# Reshaping a nanobody against a fungal TUDOR domain protein

Our target was the hypervirulence associated protein TUDOR domain-containing protein from Botryosphaeriaceae: MANPGGDSAARLTRHSNPRLPAQEFAVGDRVQIKSEPQTQTYEITDAYINKGERVWMYSLKGEGEDEARLVEEGELKR

We began with this nanobody: DVQLQESGGGLVQAGGSLRLSCAASGSSFRILLAGWWRQAPGKEREFVARIFSDGDTTLADSVKGRFTISIDSAENTLALQMNRLKPEDTAVYYCFAFARRKYWGQGTQVTVSS

The site lay on target strands bearing Y48, I49, N50, M57, S59, R69 and L70, bordered by loops carrying D7, K51 and E67. The nanobody set L33, F52 and F98 against target Y48, while its CDR2 supplied polar contacts nearby. Numbering ran sequentially along each chain, without an antibody scheme.

All structures and mutation effects here came from computational prediction, and none was measured. Each round started from the best design so far, which we'll call the reference.

## Round 1: L33→F

The first mutation, L33→F in CDR1, scored far below the reference. The leucine had rested against target Y48 and L70, and with phenylalanine there was no reliable prediction of how the nanobody docked. Both side chains are hydrophobic, so the likely trouble was the size and shape of the ring.

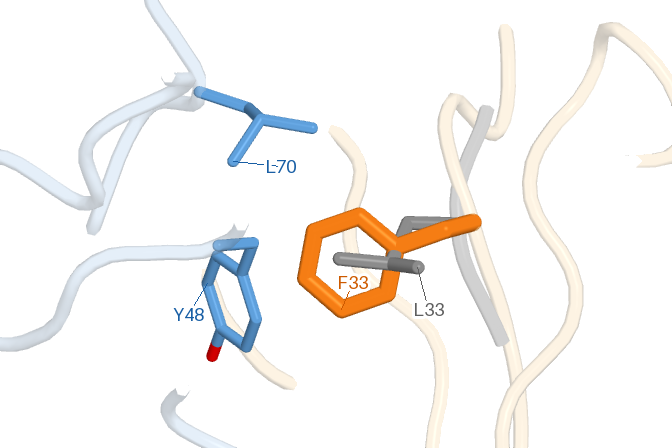
Binder L33→F is overlaid on the earlier pose, with the old side chain gray, the new one orange, and target Y48 and L70 blue. Dashes in these pictures mark polar contacts in a single prediction; the discussion ignores those that don't recur across predictions.

## Round 2: L32→E/T57→A/R101→Y

L32→E/T57→A/R101→Y, one mutation in each CDR, was expected to enhance affinity, and it became the reference. Binder position 32 still only grazed target L70. Position 57 kept its hydrogen bond to target K51, which ran through the binder's backbone and needed no threonine.

The visible gain was in CDR3, where R101 had touched target E67 and Y101 reached R69 as well. Replacing a positive charge near that arginine with an aromatic ring may have helped, although the three mutations were not separated.

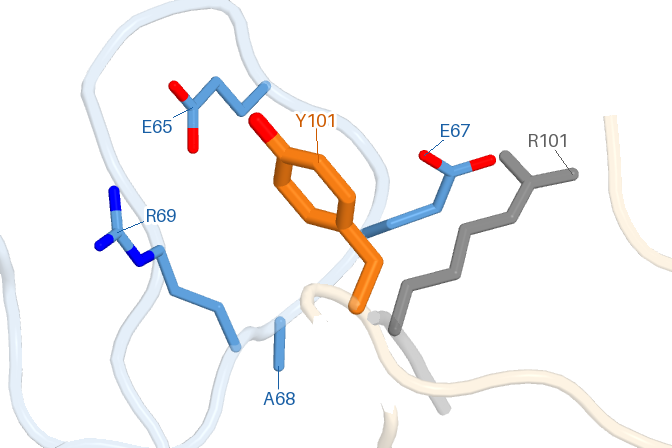
Binder R101→Y is shown beside target E67, A68 and R69.

## Round 3: D56→P/Y101→E

With D56→P/Y101→E, predicted affinity fell sharply. Binder D56 had lain against target N50 and K51, forming a salt bridge with the lysine and a hydrogen bond to its backbone. Proline could offer no such chemistry, and glutamate at 101 would bring negative charge toward target E67. Either could have hurt, but the variant could not be placed with confidence.

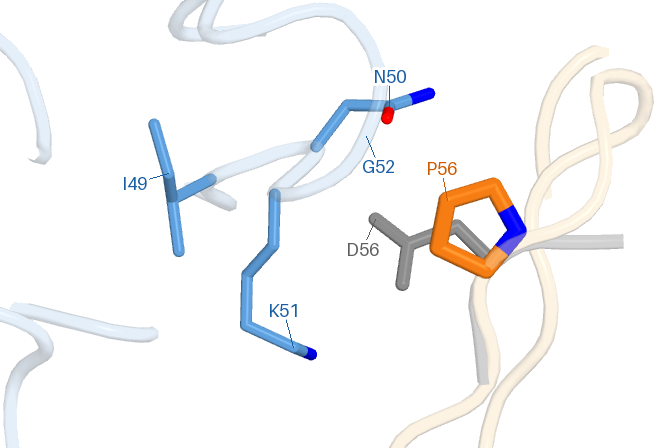
Binder D56→P is overlaid on the earlier pose near target N50 and K51.

## Round 4: R50→Q/D54→H

The CDR2 pair R50→Q/D54→H scored far below the reference. Binder R50 had formed a salt bridge with target D7, hydrogen-bonded to the G5 backbone and leaned on Y48. Binder D54 had hydrogen-bonded to target N50, close to the like-charged E53.

No dependable complex emerged. Perhaps losing the salt bridge outweighed any relief of repulsion, though the histidine may have carried its own cost.

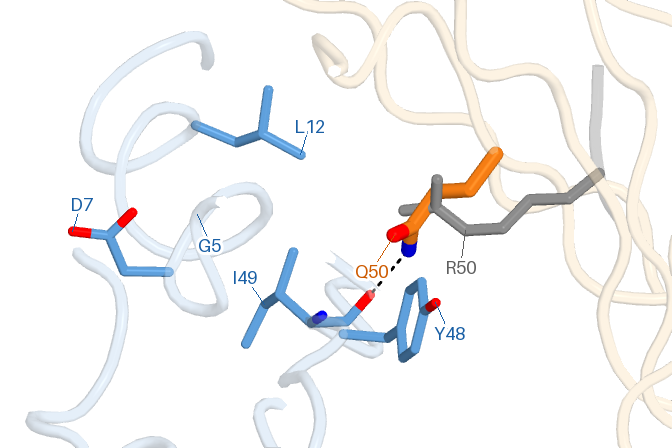
Binder R50→Q appears with target G5, D7 and Y48.

## Round 5: L33→Y/F52→K/Y101→K

Next came L33→Y/F52→K/Y101→K, which was expected to reduce affinity greatly. Binder F52 had covered target Y48, I49, N50 and M57, a largely nonpolar patch that would poorly suit lysine. The variant also put a ring at 33 again and returned positive charge to 101, near target R69. Its docking was uncertain, leaving all three as plausible causes.

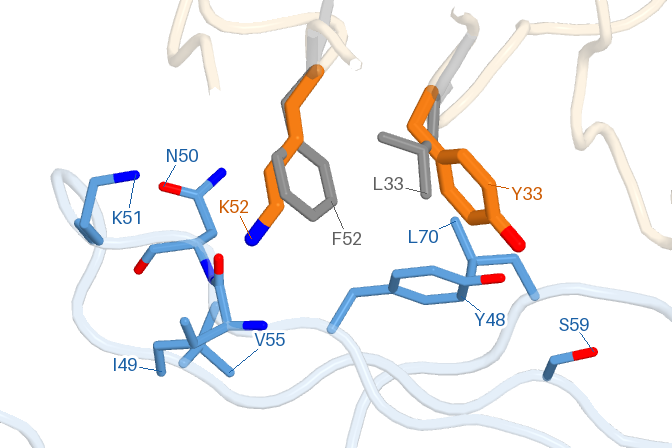
Binder F52→K and L33→Y are overlaid on the earlier pose near target Y48, N50 and L70.

## Round 6: L33→R/D56→Y

L33→R/D56→Y scored far below the reference and gave no trustworthy pose. Arginine would push a charge into the hydrophobic contact with target Y48 and L70, while tyrosine would replace the compact acid beside target K51 with a bulky neutral ring. Either mismatch might have been enough.

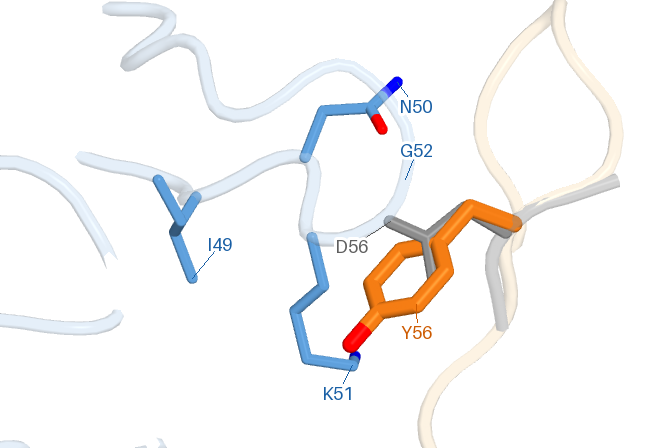
Binder D56→Y is overlaid on the earlier pose beside target N50, K51 and G52.

## Round 7: F29→Y/F98→Y

Adding two hydroxyl groups through F29→Y/F98→Y gave a design that scored above the reference and replaced it. In CDR3, F98 had nestled among target Y48, S59, A68, R69 and L70. Tyrosine kept most of that packing and added hydrogen bonds to Y48 and S59, whose own hydroxyls made natural partners.

Binder position 29 had no lasting target contact before or after. That made Y98 the likelier explanation, though it was never tested alone.

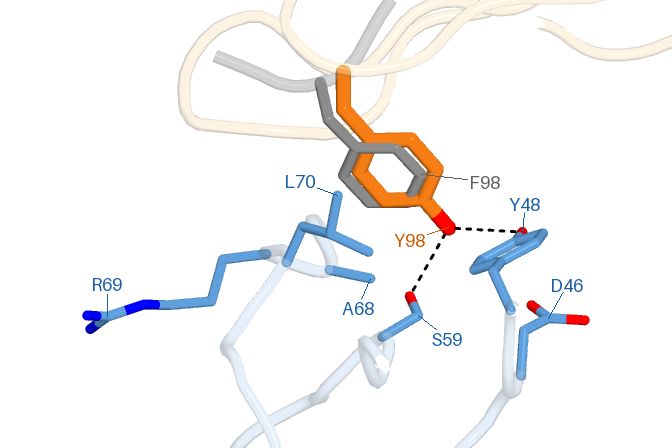
Binder F98→Y is shown among target Y48, S59, R69 and L70.

## Round 8: R100→Q

R100→Q in CDR3 scored about level with the reference and was not kept. The arginine had only brushed target A68, R69 and L70, and glutamine brushed R69 alone. Elsewhere, target K51 lost its salt bridge with binder D56 and its hydrogen bonds with A57 and T58. The unchanged outcome suggested that neither the arginine nor those particular bonds were decisive.

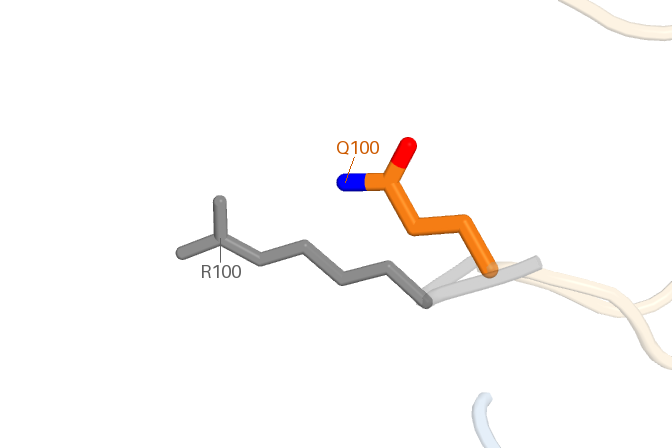
Binder R100→Q is shown with no target residue near enough to draw.

## Round 9: T58→K/Y101→R/K102→E

A large drop in affinity was predicted for T58→K/Y101→R/K102→E, whose placement on the target was unresolved. Binder K102 had made a salt bridge with target D46 and a backbone hydrogen bond with A68, so glutamate would set acid against acid. Likewise, lysine at 58 would face target K51, the threonine's former partner, and arginine at 101 would approach target R69. Repulsion was a reasonable guess at all three positions.

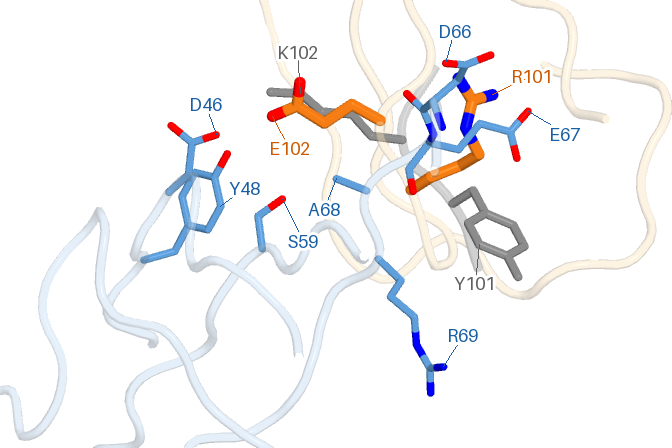
Binder K102→E and Y101→R are overlaid on the earlier pose near target D46, E67 and R69.

## Round 10: L33→I/F52→W/A57→K

The combination L33→I/F52→W/A57→K scored far below the reference, with no convincing binding mode. Binder L33 and F52 had both pressed on target Y48. Their replacements stayed hydrophobic, but different branching and a larger ring may have spoiled the fit. Lysine at 57 could in principle keep the backbone bond to target K51, yet it added a like charge nearby.

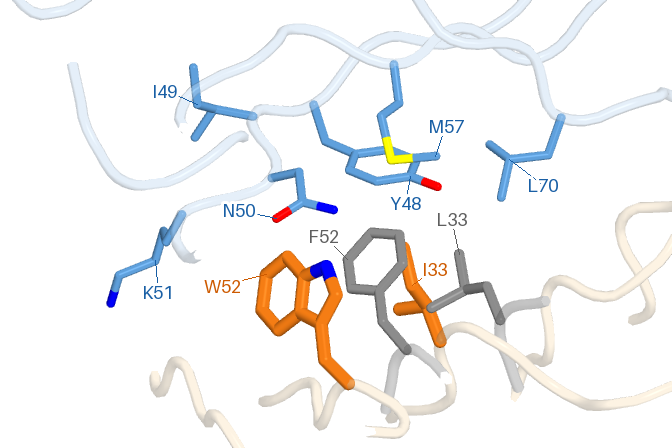
Binder F52→W and L33→I appear with target Y48, M57 and L70.

## Round 11: E32→Y/K102→Y

Two new tyrosines, E32→Y/K102→Y, were expected to reduce affinity substantially. In the reference, binder E32 had by now settled against target L70, and binder K102 paired with target D46. The mutations added bulk at the first contact and removed the charge from the second. Without a credible pose, the two effects could not be told apart.

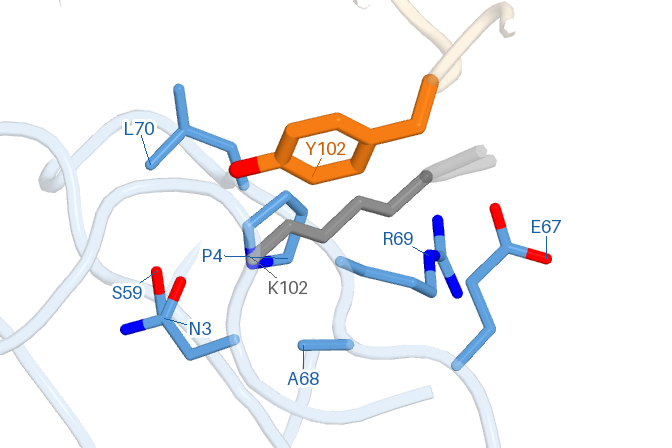
Binder K102→Y is shown near target P4, E67, A68 and R69.

## Round 12: Y29→R/E32→F/Y98→L

Y29→R/E32→F/Y98→L scored far below the reference, and the nanobody shifted on the target. Binder position 29 remained out of steady contact, while F32 spread from target L70 onto Y48, I49, N50 and M57. Binder L98 still touched target Y48 and L70 but lacked the tyrosine's hydrogen bonds.

Binder R100 gained a backbone bond to target L70, but R50 and F52 came away from target Y48, and L33 from L70. The new contacts apparently failed to repay those they displaced.

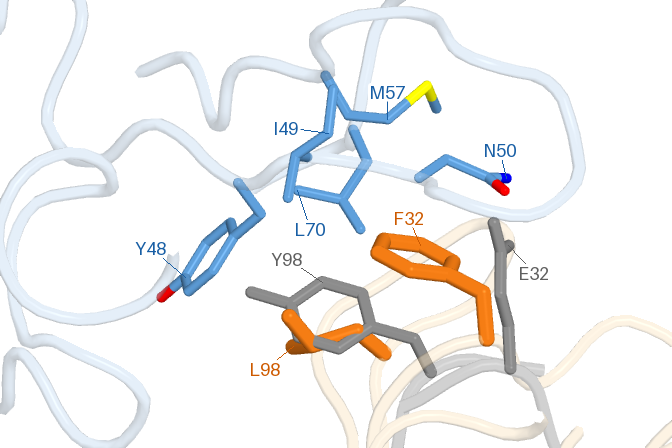
Binder Y98→L and E32→F appear near target Y48, M57 and L70, with the old binder overlaid on the new pose.

## Round 13: F52→I/D56→N/T58→F

In CDR2, F52→I/D56→N/T58→F was expected to reduce affinity severely. It removed the ring lying over target Y48 and M57, the charge paired with target K51, and a hydroxyl that had bonded to the same lysine. No clear docking remained. Since round 8 had shed K51 bonds harmlessly, losing the ring was a reasonable suspect, but an unproven one.

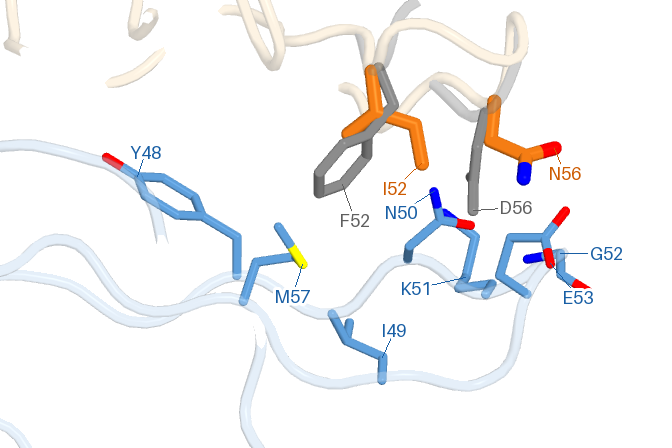
Binder F52→I and D56→N are overlaid on the earlier pose near target Y48, K51 and M57.

## Round 14: L33→V/Y101→R

The pair L33→V/Y101→R scored far below the reference and could not be docked reliably. Valine may have been too short to span target Y48 and L70, and arginine gave up the ring against target E67 and R69. The starting design had docked with R101, which pointed toward valine without isolating it.

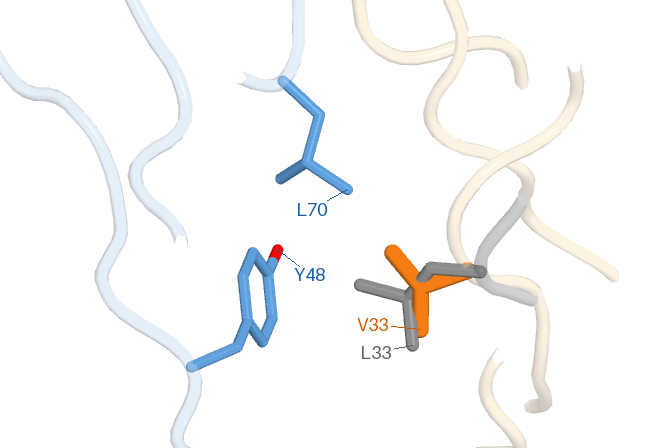
Binder L33→V is overlaid on the earlier pose beside target Y48 and L70.

## Round 15: D56→S/Y98→D

For D56→S/Y98→D, the prediction was much weaker binding, with no settled pose. Serine could not form a salt bridge with target K51. Aspartate at 98 probably could not reach target Y48 and S59 as tyrosine had, and it would leave a charge in a space previously filled by a ring.

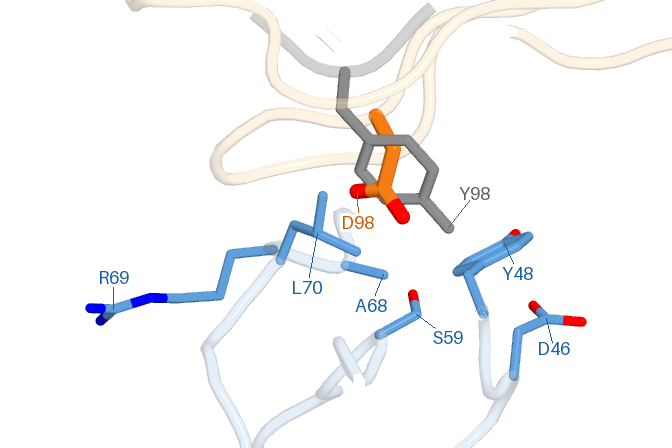
Binder Y98→D is overlaid on the earlier pose among target D46, Y48, S59 and L70.

## Round 16: A99→L

The single mutation A99→L scored above the reference and was carried forward. Neither alanine nor leucine made steady contact with the target, so the contacts did not explain the gain. The larger side chain might have supported the CDR3 conformation beside binder Y98, but that was conjecture.

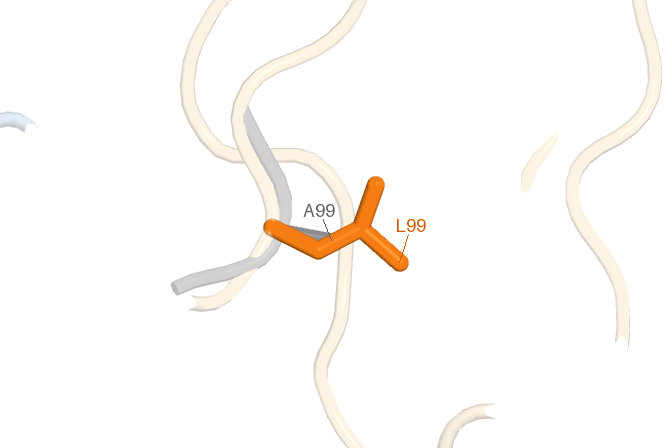
Binder A99→L is shown with the old binder overlaid on the new pose and no target residue near enough to draw.

## Round 17: L33→V/Y98→K/R100→Y

L33→V/Y98→K/R100→Y scored far below the reference, leaving its position on the target in doubt. Valine again shortened a side chain that had met target Y48 and L70, and lysine replaced the hydrogen-bonding ring with positive charge near target R69. Binder R100 had only skimmed R69, so the other two mutations seemed likelier causes.

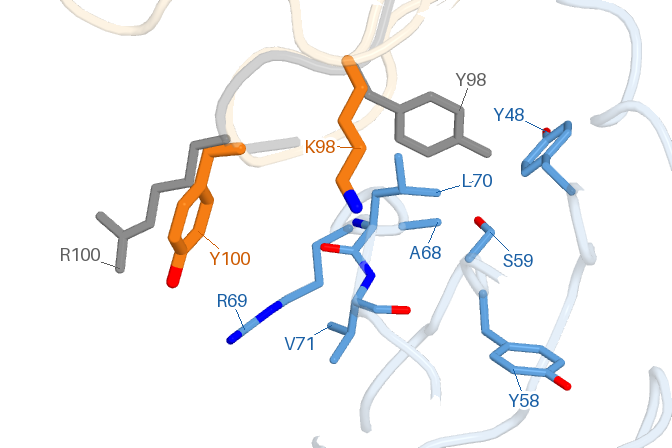
Binder Y98→K and R100→Y are overlaid on the earlier pose near target Y48, S59, R69 and L70.

## What the target wanted

The best design came from round 16, carried F29→Y/L32→E/T57→A/F98→Y/A99→L/R101→Y, and scored far above the start. Its interface was predicted with moderate confidence.

Here was its sequence: DVQLQESGGGLVQAGGSLRLSCAASGSSYRIELAGWWRQAPGKEREFVARIFSDGDATLADSVKGRFTISIDSAENTLALQMNRLKPEDTAVYYCFAYLRYKYWGQGTQVTVSS

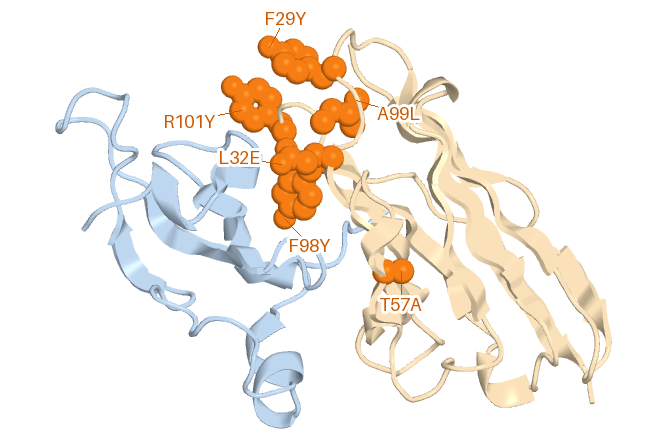
The final complex shows the target in pale blue and the binder in pale orange, with mutated side chains as orange spheres.

The predictions favored a closely fitted group of binder side chains around target Y48: leucine at 33, phenylalanine at 52, and tyrosine at 98, whose hydroxyl could bond to target Y48 and S59. Around that core, they favored keeping R50 opposite target D7, D54 and D56 along target N50 and K51, Y101 against target E67 and R69, and K102 with its backbone bonded to target A68. Leucine at 99 helped without a steady contact of its own.

They disfavored phenylalanine at 33, and every combination that replaced L33 or F52 or removed the ring at 98. Variants that brought like charges together also fared badly. Most of these mutations came in groups, so the evidence was stronger for the overall pattern than for any one residue: the predictions favored preserving the core's shape and adding polar groups where the target already offered partners.